Interviewer: The target is UPF0102 protein AMK73_00335, from Bacteria. Every structure and binding outcome discussed here is computed, and none is measured.
Target sequence: MGRRGEREAADHLKRLGYTILERNYRIRQGEIDLVAFRDGVLAFVEVRAQTEPAMVDALYTITRRKQRRIIKAAQTYVALNAVERGEVELRFDVVAVLFNDRGQRRDIRHIEGAFQETPKGFT
Starting binder, a nanobody numbered sequentially along the chain: DVQLVESGGGVVQPGGSLRLSCVASGYTSGIFIIGWYRQAPGKEREKVAHIFSFGYKKYADSAKGRFTISRDESKNTVYLQMNSLRPEDTAAYYCRASLRGRSEAYWGQGTLVTVSS

A model of the two together, with the target as the first chain:
Amino acid sequence: MGRRGEREAADHLKRLGYTILERNYRIRQGEIDLVAFRDGVLAFVEVRAQTEPAMVDALYTITRRKQRRIIKAAQTYVALNAVERGEVELRFDVVAVLFNDRGQRRDIRHIEGAFQETPKGFT
Amino acid sequence: DVQLVESGGGVVQPGGSLRLSCVASGYTSGIFIIGWYRQAPGKEREKVAHIFSFGYKKYADSAKGRFTISRDESKNTVYLQMNSLRPEDTAAYYCRASLRGRSEAYWGQGTLVTVSS
């Protein structure tokens, strides 16, 4: 389910014109499901997948702890690839994938800018 | 170690054209971003144009419409085609590259461009 949800999300992003730069990027302090790029935006994507019946709104809510882990991994990614200020815009997205009880994909939604990087951070 | 060697600088009249080349060698991980900076006497170094490994190009406002960046991966070379040159384009032009998974950037020695009548 999770691996398939990530494949569905990646395919969806490709159809929207994104280039997938990384899949399952991990560091000790965090992880990012997909790193994608389109039109000057470096998107750090959390993939959420559920089977029906599910409240769709719950697919978009990312806990503060999860946000901090994604942000930490994104900061590391930028530093390790020597991305300078102003070269790209950074954005944190959610792609929500809903499956029916037979495992067929029923819906996929992309929420751009689902949360923001905070300069001071929350621990 | 990584080496970036610029060439193609010279003296040209206003309205003229030059093509700069930067040949990259000595790297073990792939190039992520490569491009051009310039520094005029008494001024801070500024970005001119760069290209990402996946083909996205970005230009400074001063370069848009006059300069074109391109890359020949088979020759590990990036080019800056400069058209409609103006005296204010006079500067040392530097190639800069960053590599995937590396936090430092690499610089060439520079090639001088002089635009004067």

Interviewer: The first mutant combines F32→W, F54→L, R100→K and S103→T. Up, down, or flat: binding after these four mutations?

Designer: Flat, by prediction, so the starting design stays the running best. In CDR1, F32 packs on the target's N81 and V83, and W32 adds Y77. In CDR2, F54 sits against target L21 and F37, while L54 keeps F37 but trades L21 for T19. In CDR3, K100 preserves R100's salt bridge with target E22, as its positive charge allows, and T103 packs on L80. Meanwhile, the binder's framework K47 loses its salt bridges with target E84 and E87. Gains and losses may roughly cancel, but four mutations together can't be separated.

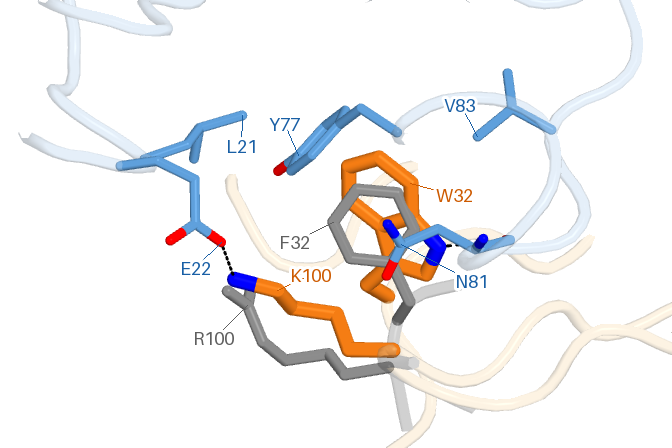
Close-up of F32→W and R100→K near target residues L21, E22, Y77, N81 and V83, with the old side chains gray, the new ones orange and the target's residues blue. These views use one predicted model apiece and draw its polar contacts as dashes; the text goes by what most predictions agree on, which may be fewer bonds.

Interviewer: Next is F52→N, in CDR2. Would swapping the running best for this mutant improve the predicted binding?

Designer: No, it's a large predicted setback, and the mutation is dropped. F52 packs on target V88, a greasy side chain. With N52, the model no longer settles on a reliable placement against the target. A likely reason is polarity: asparagine's small amide is a poor replacement for an aromatic ring beside valine.

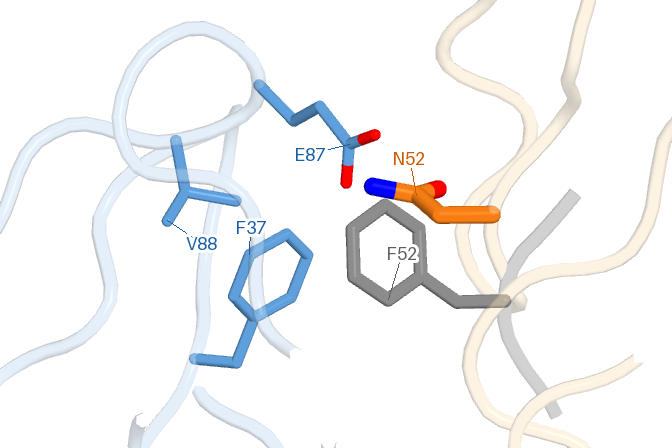
Close-up of F52→N with target residues F37, E87 and V88.

Interviewer: What verdict would you give the pair F54→R and G101→L for binding the target?

Designer: Unfavourable; predicted binding goes down, and the running best is unchanged. F54, in CDR2, packs on target L21 and F37. G101, in CDR3, forms backbone hydrogen bonds with L80 and N81. Neither replacement has a trustworthy modelled contact. Putting a positive charge where F54 meets two hydrophobic residues looks unfavourable, but the pair alone can't show which mutation does the damage.

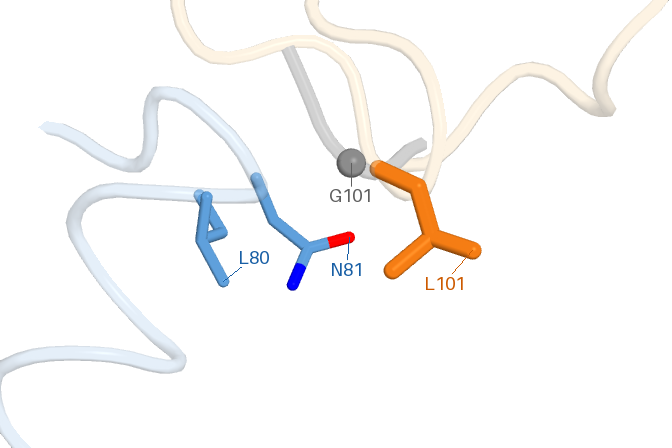
Close-up of G101→L with target residues L80 and N81.

Interviewer: Now R100→L, in CDR3. How would you characterise its impact on the bound state?

Designer: The bound state is strongly destabilised in the prediction, so R100 stays. Its side chain makes a salt bridge with target E22. Leucine has no charge and can't replace that bridge, and the modelled binding arrangement becomes unreliable. The lost charge pairing is the probable cause. Lysine at this position, in the first mutant, keeps the bridge.

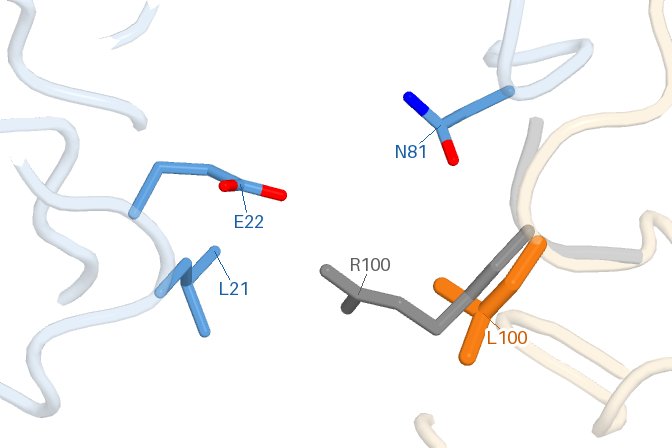
Close-up of R100→L with target residues L21, E22 and N81.

Interviewer: Take Y56→R together with G101→I. Is this pair likely to be harmful to binding?

Designer: Yes, likely very harmful, according to the prediction, and neither mutation is kept. Y56, in CDR2, packs on target F37 and G40, while G101 supplies backbone hydrogen bonds to L80 and N81. The model can't place R56 or I101 with confidence. Exchanging an aromatic ring for a charged chain beside F37 may contribute, but the blame can't be divided between the two.

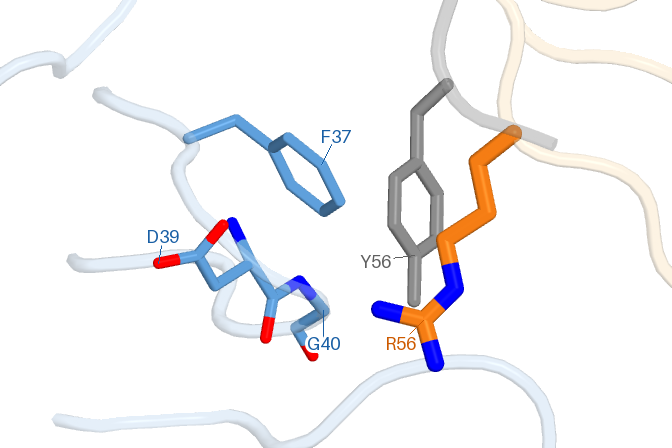
Close-up of Y56→R with target residues F37, D39 and G40.

Interviewer: What is the expected binding outcome of E104→V relative to the running best?

Designer: Likely comparable, so the running best stands. E104 lies in CDR3 but has no lasting contact with the target in the model. V104 only grazes target A82. With so little touching before or after, a small predicted effect makes sense.

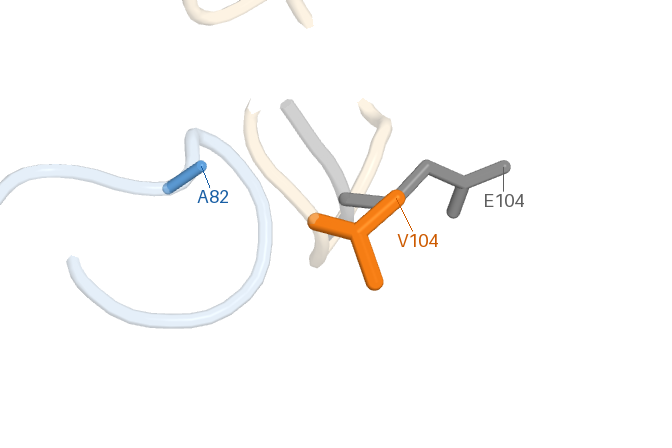
Close-up of E104→V with target residue A82.

Interviewer: G101→L returns, this time by itself. Up, down, or flat?

Designer: Up, in the prediction, and L101 is carried forward. G101 has no side chain to pack with. L101 lays a hydrophobic one on target Y77 while its backbone keeps the hydrogen bond to N81. The backbone bond with L80 drops out, so the added apolar contact probably outweighs that loss. Since this mutation helps alone, F54→R becomes the likelier culprit in the earlier pair.

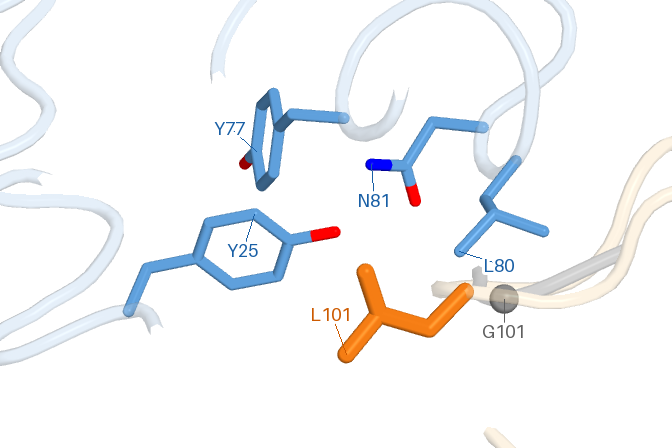
Close-up of G101→L with target residues Y25, Y77, L80 and N81.

Interviewer: With L101 in place, would swapping the running best for a Y56→M mutant improve the predicted binding?

Designer: No, it's another large predicted setback, and Y56 is retained. In the running best, this CDR2 tyrosine packs on target F37, G40 and V88. Methionine is also fairly hydrophobic, yet its modelled position isn't dependable. That suggests greasiness alone isn't enough here, and that the aromatic ring matters.

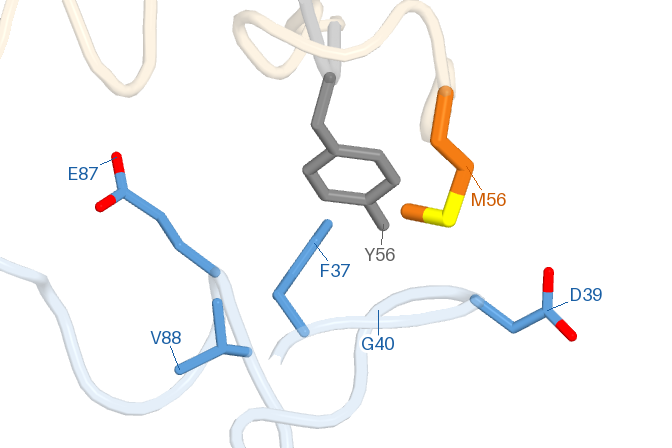
Close-up of Y56→M with target residues F37, D39, G40, E87 and V88.

Interviewer: What verdict would you give S98→D, in CDR3?

Designer: Neutral; predicted binding is flat, and the mutation isn't adopted. S98's side chain hydrogen-bonds to the backbone of target N81. D98 gives that up and packs on A82 instead, while the binder's I33 also gains contact with A82. The new packing may offset the missing hydrogen bond.

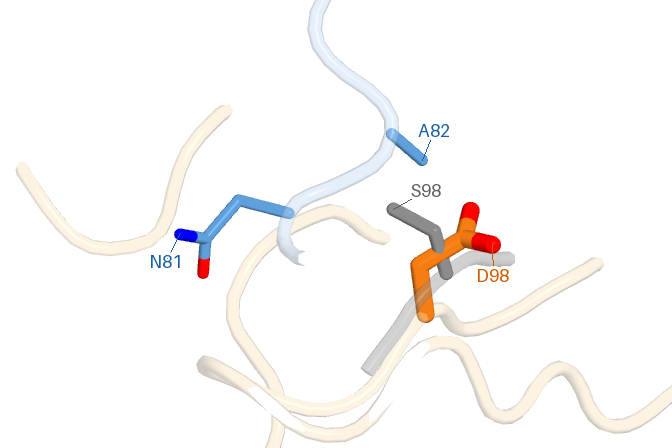
Close-up of S98→D with target residues N81 and A82.

Interviewer: Position 52 comes up again, now as F52→Y. How would you characterise the impact on the bound state?

Designer: The bound state is stabilised, by prediction, and Y52 joins the running best. F52 has only slight contact with target E87 and V88 at this stage. Y52 keeps the aromatic ring and adds a hydroxyl, which lets it hydrogen-bond to E87. Nearby, the side chain of binder Y56 gains a hydrogen bond to E87's backbone. The extra polar contacts plausibly account for the gain.

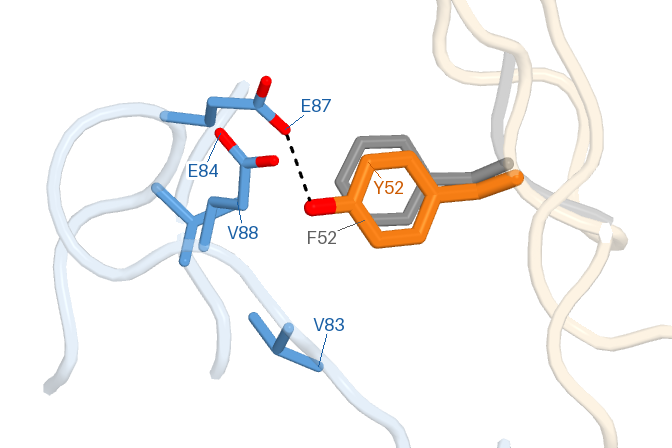
Close-up of F52→Y with target residues V83, E84, E87 and V88.

Interviewer: Is F32→T, in CDR1, likely to be harmful to binding?

Designer: Yes, likely very harmful in the prediction, so F32 remains. T32 still packs on target N81, as F32 does. Elsewhere, binder L101 loses its packing on Y25 and Y77 and its backbone hydrogen bond to N81. New contacts from I33 and Y52 don't appear to compensate. Threonine is smaller and lacks an aromatic ring, so it may support this part of the interface less well.

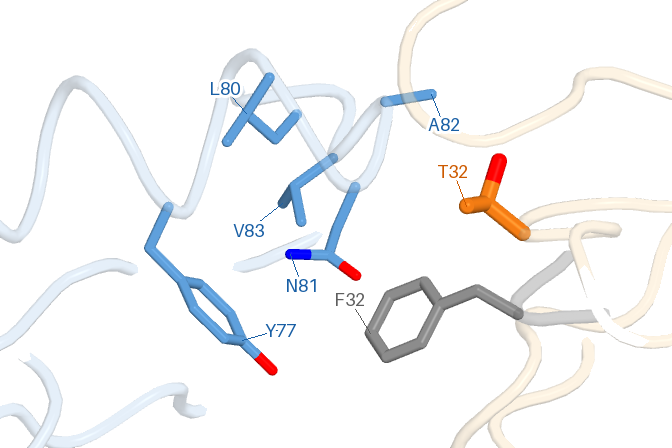
Close-up of F32→T with target residues Y77, L80, N81, A82 and V83.

Interviewer: What is the expected outcome of R102→N, in CDR3, relative to the running best?

Designer: Likely much impaired, and R102 is kept. Both residues form the same backbone hydrogen bonding with target L80. The only listed loss is binder H50's packing on E87. That seems too little to explain such a large predicted drop, so the reason stays open.

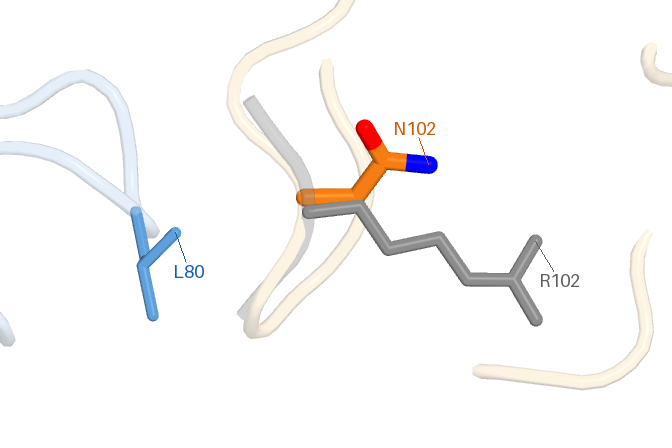
Close-up of R102→N with target residue L80.

Interviewer: Consider I34→M in CDR1 with S103→G in CDR3. Up, down, or flat?

Designer: Up, in the prediction, and both mutations are carried forward. Neither I34 nor M34 has a steady target contact. S103 only skims A79 and L80, whereas G103 forms backbone hydrogen bonding with L80. Binder I33 also gains packing on V83, and S98's side chain again bonds to N81's backbone. The added contacts fit the improvement, but the two mutations aren't tested separately.

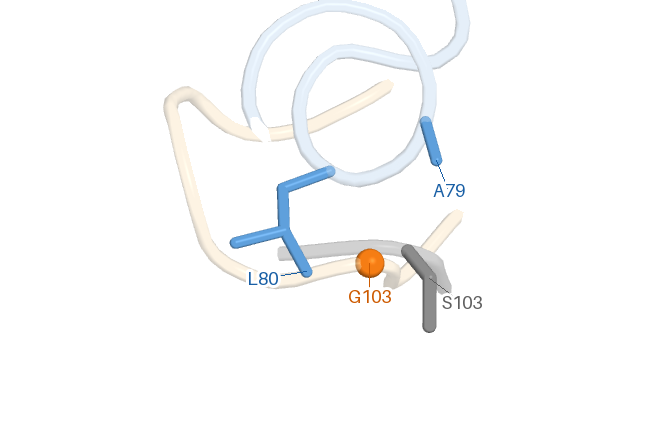
Close-up of S103→G with target residues A79 and L80.

Interviewer: Would swapping the running best for an F54→L, L101→F mutant improve the predicted binding?

Designer: No, it's a large predicted setback, and neither mutation is kept. F54 packs on target L21 and F37. L101 packs on Y25 and Y77, with its backbone bonded to N81. For both replacements, the model offers no reliable contacts. Both new side chains are hydrophobic, so polarity doesn't explain the drop; size or shape may, but the pair hides which position matters more.

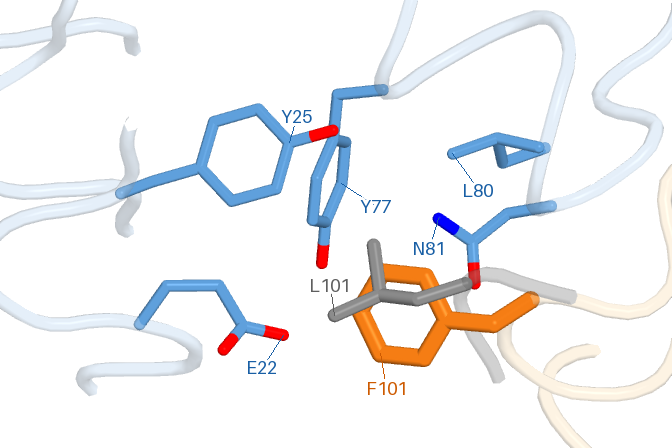
Close-up of L101→F with target residues E22, Y25, Y77, L80 and N81.

Interviewer: What verdict would you give R96→T combined with L101→K, both in CDR3?

Designer: Unfavourable; predicted binding goes down, and the running best holds. R96 makes only slight contact with target A82, and T96 makes none that lasts. K101 gains a salt bridge with E22 and backbone hydrogen bonding with L80, and it keeps Y25 and the N81 bond. It loses Y77, however, while binder I33 lets go of V83 and S98 loses its bond to N81. The new charge pair apparently doesn't repay those losses, though R96→T may also play a part.

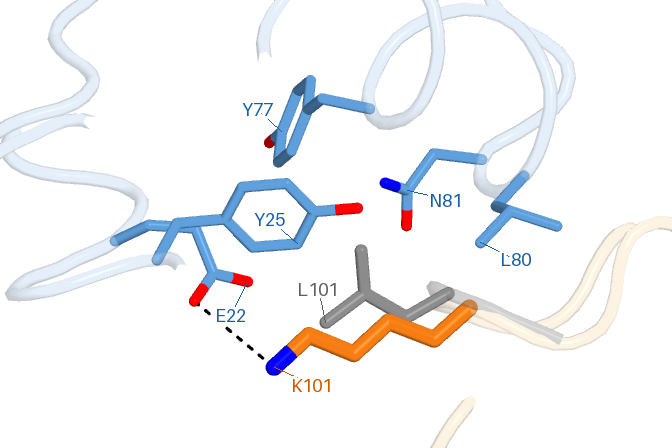
Close-up of L101→K with target residues E22, Y25, Y77, L80 and N81.

Interviewer: And R96→L with L101→R? How would you characterise the impact on the bound state?

Designer: The bound state is destabilised in the prediction, and both mutations are dropped. R101 reaches E22 with a salt bridge and has backbone hydrogen bonds with L80 and N81. It gives up L101's packing on both Y25 and Y77, and binder I33 again loses V83. L96 has no steady contact. Losing hydrophobic packing is a reasonable explanation, with the same caution about a paired change.

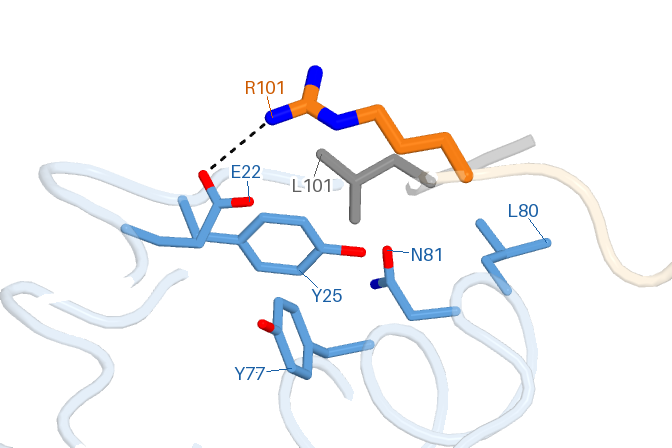
Close-up of L101→R with target residues E22, Y25, Y77, L80 and N81.

Interviewer: Next come four mutations at once: G30→S, S53→W, F54→W and A105→L. Is this set likely to be harmful to binding?

Designer: No, likely beneficial, by prediction, and all four are carried forward. In CDR2, S53 has no steady contact, while W53 packs on target L21. W54 retains F54's contacts with L21 and F37. S30, in CDR1, stays clear of the target, and L105, in CDR3, just brushes A82. Binder F32 also gains Y77 and V83, although I33 loses V83. More aromatic surface near L21 is a sensible explanation, but no single mutation can claim the credit.

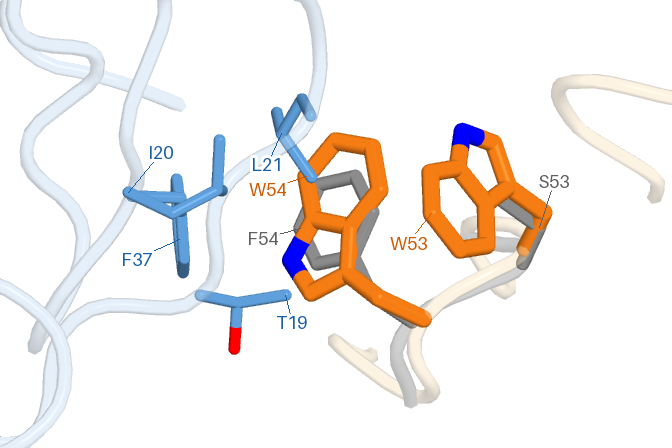
Close-up of S53→W and F54→W with target residues T19, I20, L21 and F37.

Interviewer: On that background, what is the expected outcome of F32→W relative to the running best?

Designer: Likely much impaired, so F32 stays. W32 still packs on target Y77, N81 and V83, and its side chain even gains a hydrogen bond to N81's backbone. Binder R96 adds a salt bridge with E84. Against that, H50 loses packing on E87 and Y52 loses V83. These contacts don't convincingly explain a large predicted drop.

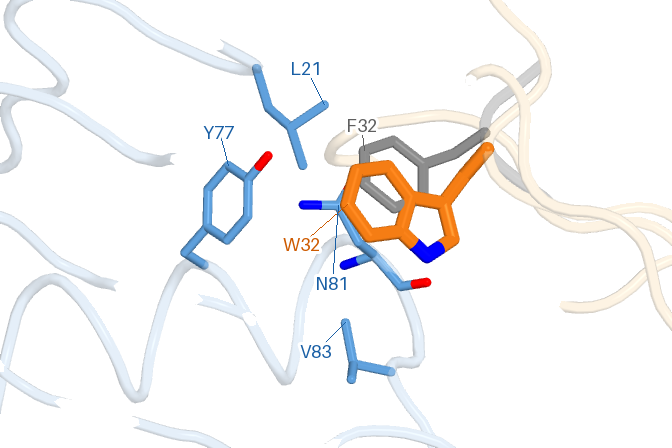
Close-up of F32→W with target residues L21, Y77, N81 and V83.

Interviewer: Which design ends up as the overall best?

Designer: The one carrying G30→S, I34→M, F52→Y, S53→W, F54→W, G101→L, S103→G and A105→L. Its predicted binding is far better than the starting design's, with a confident modelled interface.
Final binder: DVQLVESGGGVVQPGGSLRLSCVASGYTSSIFIMGWYRQAPGKEREKVAHIYWWGYKKYADSAKGRFTISRDESKNTVYLQMNSLRPEDTAAYYCRASLRLRGELYWGQGTLVTVSS

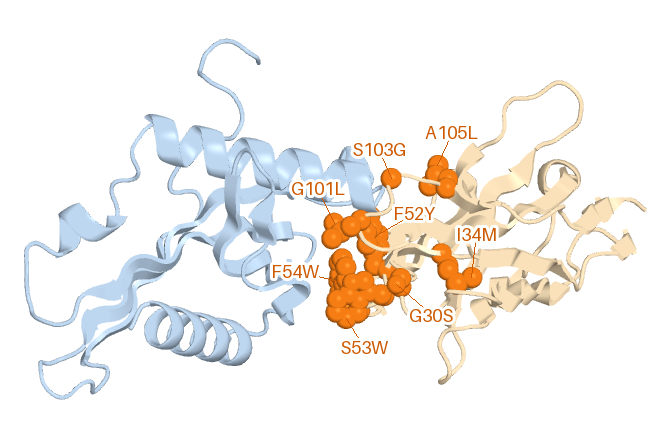
The whole final complex, with the target pale blue, the binder pale orange and the side chains that differ from the start shown as orange spheres.

Interviewer: So what does this target want from a binder?

Designer: The predictions favour aromatic side chains from CDR2 on the hydrophobic patch around target L21, F37 and V88. Y56 should stay tyrosine, since methionine alone costs a lot. Position 52 favours tyrosine, which can also hydrogen-bond to E87; asparagine does badly. Tryptophans at 53 and 54 look promising, though they arrive together with other mutations, and arginine at 54 is best avoided.

In CDR3, a positive charge at 100 pairs with target E22. Arginine is the safe choice, and lysine is tolerated in a combination. Position 101 favours leucine against Y25 and Y77. Its lysine, arginine and phenylalanine versions all fare worse, but always alongside another mutation. Backbone hydrogen bonding with L80 and N81 supports this loop, and R102 is worth keeping even though its importance is unexplained.

In CDR1, F32 is the favoured residue beside N81 and V83. Threonine is harmful, and tryptophan is harmful on the improved background despite being tolerated in the first combination. Around the acidic residues E84 and E87, the final model uses K47, H50 and Y52, although K47 and H50 are never varied. Positions 98 and 104 look more forgiving, at least for the single mutations tried. The main things to avoid are losing the charge at 100 and putting small polar or charged side chains where the hydrophobic patch wants a ring.